Interviewer: How does a nanobody grip a site where small nonpolar patches lie among acidic side chains and arginines? That is the problem on these strands and the adjoining loop of phenylacetic acid degradation protein PaaD, from Actinomycetota.

The target is: MTRTPEDVSAAMHARDDVAHVLGIEIGDVAVDEATVRMTVTKAMTNGLDVCHGGLIFTLADTAMAHASNSNDARSFSTTASIEWVQAATVGDELVATCRATARRGRNTVYDIEVRRGTDEVLIALLRGQTLTVGGAVAI

The starting nanobody is: QLQLVESGGGLVQAGGSMRLSCAASGSIFFFRMGWHRQAPGKQRELVAAIYRSGTEYDDSVKGRFTISRDNTKNTVYLQMNSLKVEDTAVYYCARRFSKTSPKGDYWGQGTQVTVSS

The two are predicted to dock like this:
């Protein structure tokens, strides 16, 4: 028996400097599922005064990292495609939810939705794929 | 700013029932919603929590209290049955995200529940 999804997620988060810099917090985690949250700060805005698209991607990618390693089997992202649907602004509470949608061997496909937490408005959609390389998550 | 408004508290006789409601001004879907209580001279303690995948209850209320939610109304309920004098407390609604971090938590103003013998 390996660590629970919650224990793996906590260990990963404790060492994730990017997540701490951005204020990303980890919510519910289960096998192949994760929810993470980030509040948009002024420091995150681009030249059009909206949240930088790369940081929205980072939030979604963080959800996928927690979901894909949740069974304590080391996994890495291999591909990702993102659709930025609507801009986010300072003060917006962004919530990324990730779930597995398909698996073939060591490859797993995830869907991630980024929504504003207050009203559930869709901000972005990410589809990603991971490869499980084996061995326990080494942290 | 998210607002949480509790209602339904009051005075009830031991053995009786009471239902608390918590209306949120925004979505509760992604969040761990919960009821906490604080009795005189005690620290605030979790009573019940509900999230997408399940519920949690303090051992002292299991079988007597039921938490539920209506995501379309952004409302959380606490049904309290077989009330005891020791259930007397101020009950607070909370919207939380992380079990381990209070960052970004929201709390209601509280509603008094008094159970008389």
């Amino acid at each position: 028996m390996t660590r629970t999804p919650e224990d793996v997620s906590a260990a990963m988060h404790a060492r994730d400097d990017v997540a701490h810099v951005l204020g990303i917090e980890i919510g519910d985690v289960a096998v192949d599922e994760a929810t993470v949250r980030m509040t948009v700060t002024k420091a995150m805005t681009n030249g059009l005064d909206v949240c930088h698209g790369g940081l929205i991607f980072t939030l979604a990618d963080t959800a996928m990292a927690h979901a894909s390693n949740s069974n304590d089997a080391r996994s890495f992202s291999t591909t990702a495609s993102i659709e930025w649907v609507q801009a986010a602004t300072v003060g917006d509470e962004l919530v990324a939810t990730c779930r597995a949608t398909a698996r073939r061997g060591r490859n797993t496909v995830y869907d991630i939705e980024v929504r504003r937490g207050t009203d559930e408005v869709l901000i972005a959609l990410l589809r990603g794929q991971t490869l499980t390389v084996g061995g326990a998550v080494a942290i | 700013q998210l607002q949480l408004v509790e209602s339904g508290g009051g005075l009830v006789q031991a053995g009786g029932s009471m239902r608390l409601s918590c209306a949120a001004s925004g979505s509760i879907f992604f969040f761990r919603m919960g009821w906490h209580r604080q009795a005189p001279g005690k620290q605030r303690e979790l009573v019940a929590a509900i999230y997408r995948s399940g519920t949690e209850y303090d051992d002292s209320v299991k079988g007597r209290f039921t938490i539920s939610r209506d995501n379309t109304k952004n409302t959380v309920y606490l049904q309290m049955n077989s009330l005891k004098v020791e259930d007397t407390a101020v009950y607070y609604c909370a919207r939380r995200f992380s079990k381990t971090s209070p960052k970004g938590d929201y709390w209601g103003q509280g509603t008094q529940v008094t159970v008389s013998s």

Designer: The structures and effects described here all come from computation, not measurement. Numbering runs sequentially along each chain. At the start, the binder's CDR1 loop lies by target Val95 and Glu120, while CDR3 covers the strands around target Gly27 and Val36.

Interviewer: With that design as the reference, what does p.Phe31Asn do?

Designer: It is predicted to destabilize the complex greatly. Binder Phe31, in CDR1, rests against target Glu93, and the variant has no reliable placement. A small amide probably cannot replace the ring's broad surface.

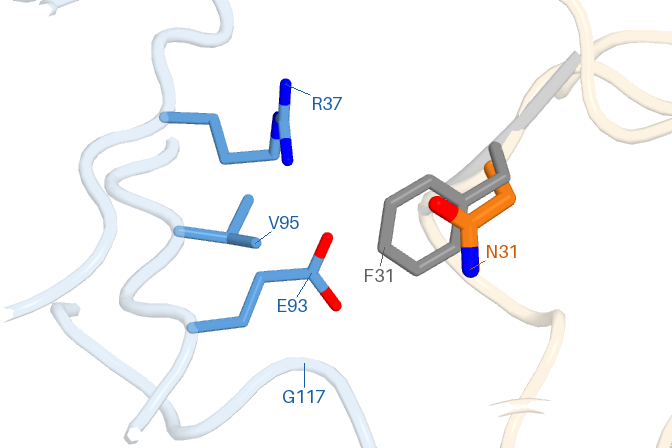
p.Phe31Asn overlaid on the reference pose, with the old side chain gray, the new one orange, and target Arg37, Glu93, Val95 and Gly117 blue. In every panel, a dashed line is a polar contact in that particular model; some don't hold up in repeat predictions, and the text doesn't count them.

Interviewer: And p.Phe29Tyr with p.Phe31Met?

Designer: That variant is predicted to bind far more weakly. In the reference, binder Phe29 only grazes target Glu120, while Phe31 meets target Glu93. Losing the latter ring may matter more, but the mutations come together and the new geometry is uncertain.

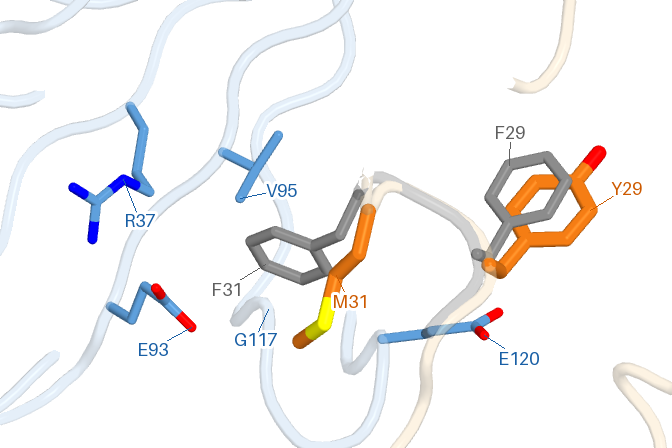
p.Phe31Met and p.Phe29Tyr overlaid on the reference pose, with target Glu93, Val95 and Glu120.

Interviewer: What about p.Phe97Gln, in CDR3?

Designer: Much weaker binding is predicted. Binder Phe97 spans two target stretches, Glu25 to Gly27 and Thr35 to Arg37. Glutamine yields no dependable pose, presumably because a flexible polar chain covers that surface poorly.

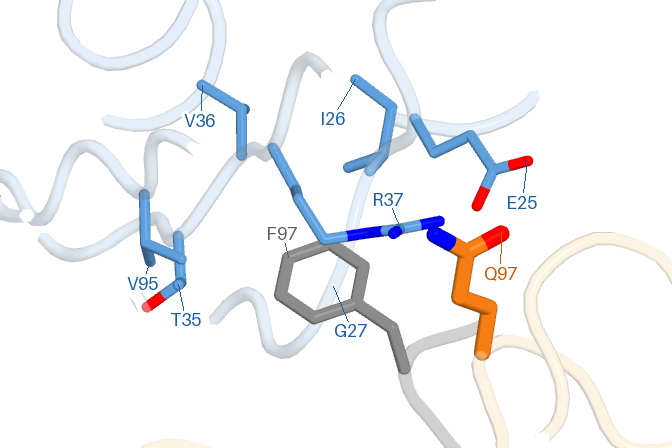
p.Phe97Gln overlaid on the reference pose, with target Glu25 to Gly27 and Thr35 to Arg37.

Interviewer: How does p.Gly104Asp fare?

Designer: It is predicted to destabilize the complex. Gly104 in CDR3 only brushes target Arg37. Aspartate might seem a natural partner for arginine, but no trustworthy pose supports that pairing, and the contacts leave the loss unexplained.

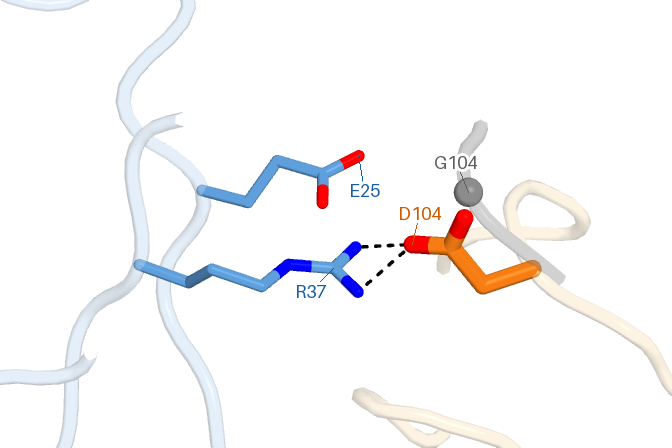
p.Gly104Asp with target Glu25 and Arg37.

Interviewer: Suppose p.Phe31His, p.Arg95Ala, p.Phe97Trp and p.Lys103Asn come together?

Designer: The complex is predicted to be far less stable. Both contacting rings change, as do binder Arg95, which forms a salt bridge with target Glu93, and binder Lys103, which has a backbone hydrogen bond with target Arg37. The new arrangement is unresolved, and no single mutation can be blamed.

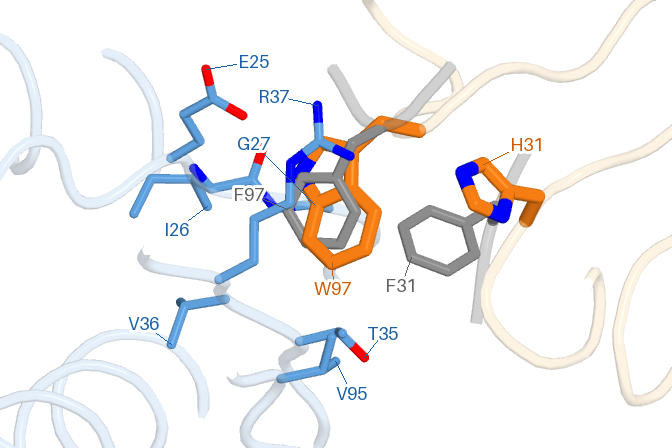
p.Phe97Trp and p.Phe31His with target Ile26, Val36, Arg37 and Val95.

Interviewer: What of p.Ser27Asn, p.Phe29Asp, p.Arg32His and p.Lys99His?

Designer: They are predicted to weaken binding sharply. Binder Ser27 hydrogen bonds to target Glu120 and, backbone to backbone, to target Thr118. The other three make little or no contact. Placing aspartate near target Glu120 could cause repulsion, though the variant cannot be positioned reliably.

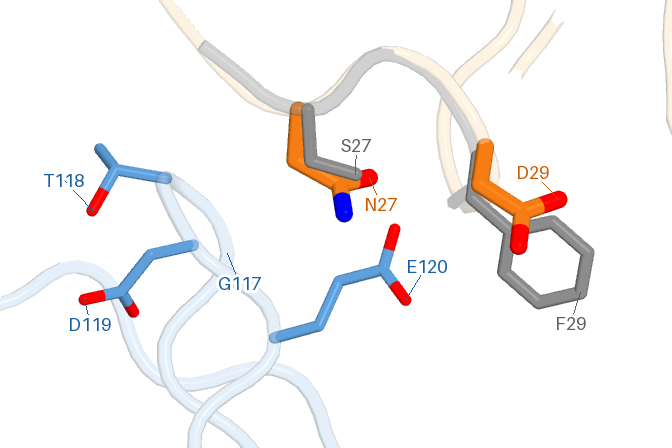
p.Ser27Asn and p.Phe29Asp overlaid on the reference pose, with target Gly117 to Glu120.

Interviewer: And p.Gly26His, p.Phe29His, p.Phe30Leu and p.Arg32Asn?

Designer: This variant is predicted to bind far more tightly and becomes the reference. Three marginal CDR1 contacts become definite: His26 lies against target Thr118, His29 packs and hydrogen bonds with target Glu120, and Asn32 hydrogen bonds to target Asp28. Binder Leu30 keeps target Val95 and Glu120 but gives up target Thr97, Arg115 and Gly117.

Elsewhere in the binder, Phe31 gains target Val95 and Asp105 nears the like-charged target Glu93, while Tyr51 loses target Asp28 and Lys103 loses its bond to target Arg37. Hydrogen bonds to the carboxylates plausibly outweigh these costs, but the credit belongs to the whole set.

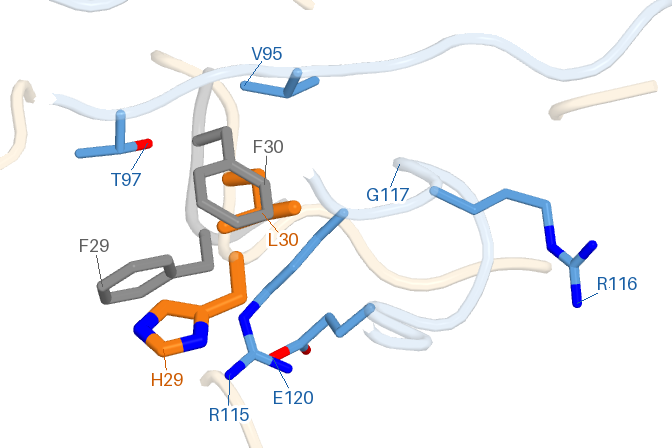
p.Phe30Leu and p.Phe29His with target Val95, Thr97, Arg115 and Glu120.

Interviewer: From there, what does p.Phe31Leu do?

Designer: A large destabilization is predicted. Binder Phe31 now touches target Glu93, Val95 and Gly117, and leucine gives no settled pose. Hydrophobicity alone seems insufficient, so the ring's reach or flatness probably matters.

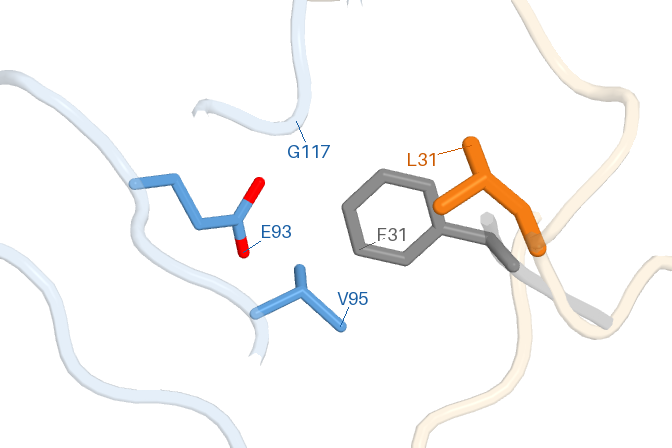
p.Phe31Leu overlaid on the reference pose, with target Glu93, Val95 and Gly117.

Interviewer: How about p.His26Trp, p.Leu30His, p.Asn32Ile and p.Phe97Tyr?

Designer: Predicted binding is much weaker. Isoleucine cannot reproduce the hydrogen bond from the Asn32 side chain to target Asp28, and the other mutations alter packing against target Thr118, Val95 and the strands under CDR3. Their effects cannot be separated, and the new contacts are unknown.

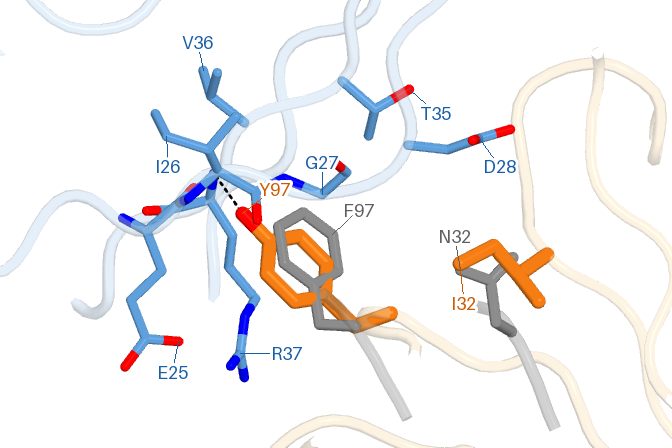
p.Phe97Tyr and p.Asn32Ile with target Glu25 to Asp28 and Thr35 to Arg37.

Interviewer: And p.Asn32Lys with p.Phe97Tyr?

Designer: The pair is predicted to destabilize the complex severely. Lysine might be expected to suit target Asp28, yet no credible pose emerges. It may be too long to replace binder Asn32, or tyrosine's hydroxyl may fit poorly against the strands.

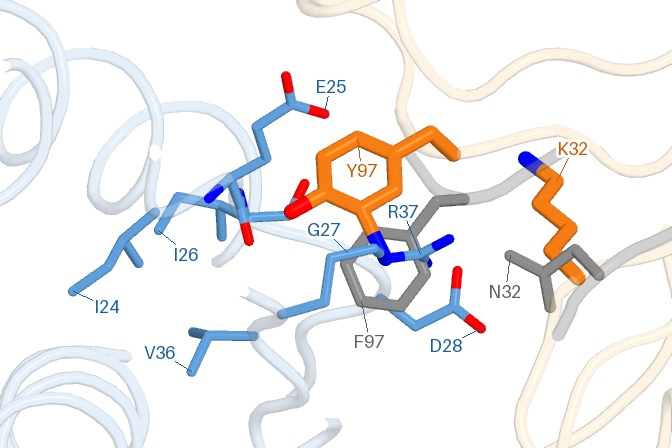
p.Phe97Tyr and p.Asn32Lys with target Ile24 to Asp28, Val36 and Arg37.

Interviewer: What happens with p.Leu30Asp?

Designer: The variant is predicted to bind far more weakly. Binder Leu30 sits against target Val95 and Glu120. Although the new pose is uncertain, aspartate would presumably suit neither a nonpolar neighbour nor an acidic one.

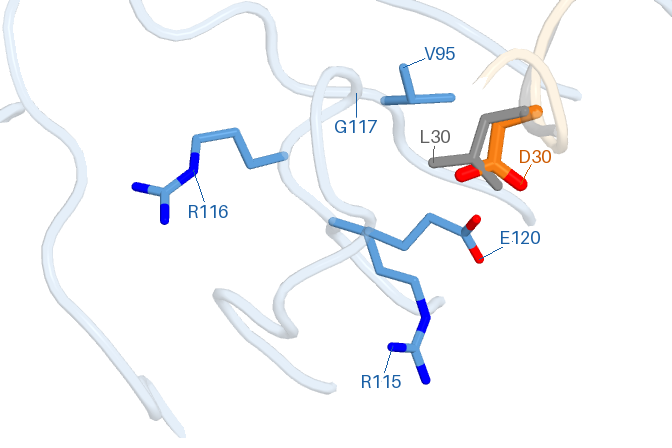
p.Leu30Asp overlaid on the reference pose, with target Val95, Arg115 and Glu120.

Interviewer: What about p.Phe31Leu with p.Lys99Ala?

Designer: Predicted stability falls steeply. The binder gives up the Phe31 ring and the Lys99 salt bridge to target Glu6, and finds no clear placement. Since p.Phe31Leu is very damaging alone, this says little about the lysine.

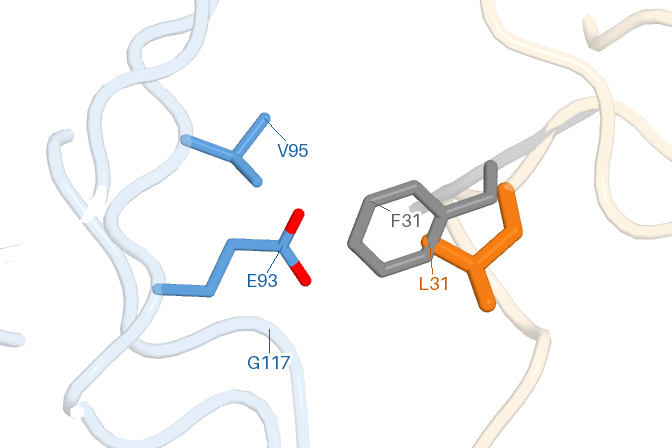
p.Phe31Leu from the paired variant, overlaid on the reference pose with target Glu93, Val95 and Gly117.

Interviewer: And p.Gly54Ser with p.Arg96Met?

Designer: They are predicted to stabilize the complex, and both enter the reference. Neither binder position, 54 in CDR2 or 96 in CDR3, steadily touches the target before or after. Binder Arg52 gains packing against target Asp28, so an indirect effect on loop shape is possible, but the contacts do not establish the cause.

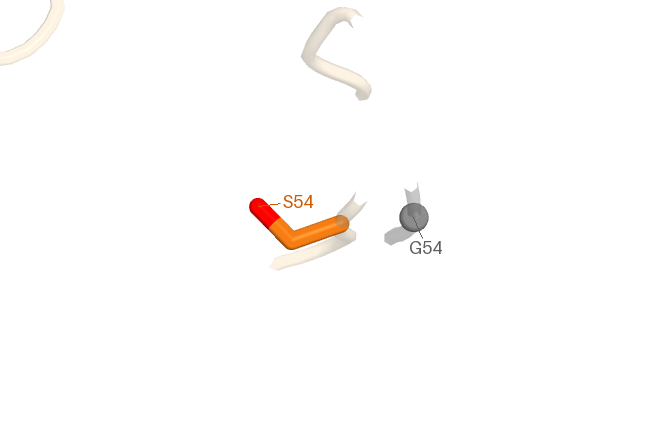
p.Gly54Ser, with no target residue near enough to draw.

Interviewer: How do p.His26Ala, p.Ser27Thr, p.Phe97Ala and p.Ser98Tyr fare?

Designer: Far weaker binding is predicted. The alanines remove the rings lying on target Thr118 and across the strands. Threonine adds a branch beside the target loop, and tyrosine adds bulk where serine only skims target Ile26 and Gly27. Lost packing is a likely contributor, though no firm pose confirms it.

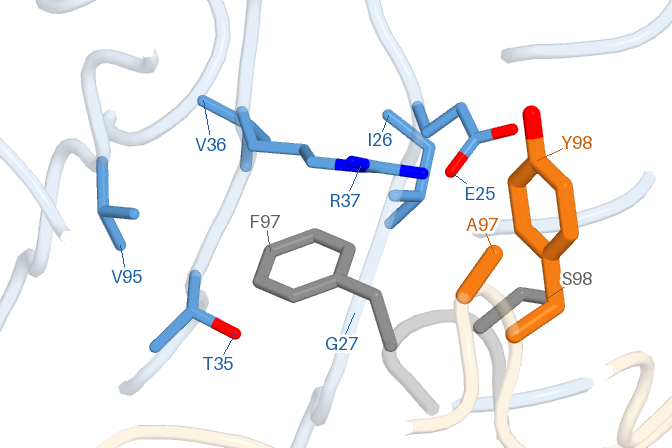
p.Phe97Ala and p.Ser98Tyr overlaid on the reference pose, with target Ile26, Gly27, Val36 and Val95.

Interviewer: What does p.Phe97Trp do alone?

Designer: It is predicted to tighten binding, and this variant becomes the reference. Binder Trp97 keeps nearly all the earlier packing and adds hydrogen bonding to the backbone of target Glu25 and Ile26. Indole offers both a flat face and an NH donor, which probably suits these strands.

Nearby, binder Ser98 settles against target Gly27, and binder Lys99 replaces Arg52 in packing and backbone hydrogen bonding with target Asp28. The earlier variant containing this tryptophan had other mutations and a different background, so it was a poor guide to the single change.

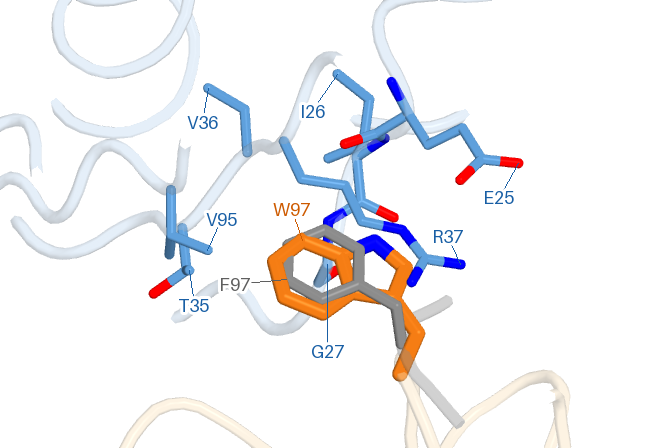
p.Phe97Trp with target Glu25 to Gly27, Thr35 to Arg37 and Val95.

Interviewer: And p.His29Asn, p.Phe31Asn, p.Trp97Tyr and p.Asp105Gln?

Designer: Together they are predicted to destabilize the complex greatly. The binder loses the histidine bonded to target Glu120, two well-packed rings are replaced, and Asp105 no longer offers a salt bridge to target Arg37. Any relief of repulsion with target Glu93 apparently falls short, and the pose is undetermined.

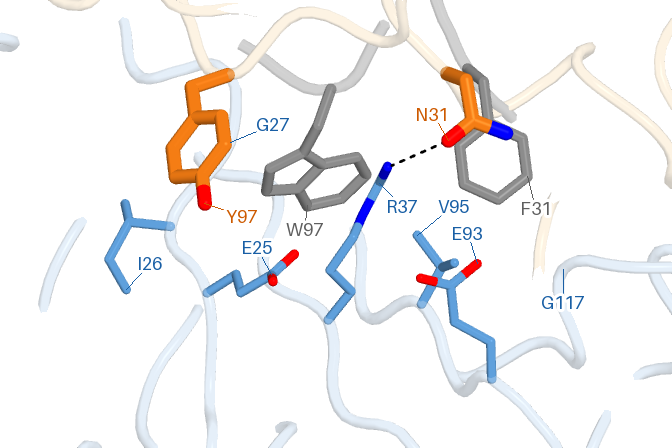
p.Trp97Tyr and p.Phe31Asn with target Glu25, Ile26, Arg37, Glu93 and Val95.

Interviewer: Which design is best overall?

Designer: The one carrying p.Gly26His, p.Phe29His, p.Phe30Leu, p.Arg32Asn, p.Gly54Ser, p.Arg96Met and p.Phe97Trp. It is predicted to bind far more tightly than the start, with a confidently modelled interface.

Its sequence is: QLQLVESGGGLVQAGGSMRLSCAASHSIHLFNMGWHRQAPGKQRELVAAIYRSSTEYDDSVKGRFTISRDNTKNTVYLQMNSLKVEDTAVYYCARMWSKTSPKGDYWGQGTQVTVSS

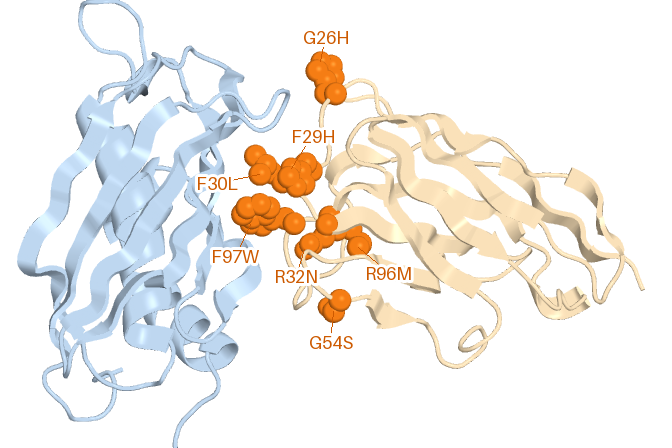
The whole final complex, with the target pale blue, the binder pale orange and side chains that differ from the start as orange spheres.

Interviewer: So what does this target want from a binder?

Designer: The predictions favor two aromatic anchors on the binder: Phe31 over target Glu93, Val95 and Gly117, and Trp97 across the strands, where it also bonds to backbone. They favor a nonpolar residue at binder position 30, beside target Val95.

Around these, the preferred binder meets target Glu120 with hydrogen bonds from Ser27 and His29, target Asp28 with Asn32, and target Thr118 with packing from His26. Binder Arg95 and Asp105 form salt bridges with target Glu93 and Arg37, respectively. These surrounding positions, like binder Ser54 and Met96, change only in groups, so their individual worth is less certain.

The clearest things to avoid in the binder are asparagine or leucine at 31, glutamine at 97, and aspartate at 30 or 104. Tyrosine at 97 appears only in variants predicted to bind much more weakly, though always alongside other mutations.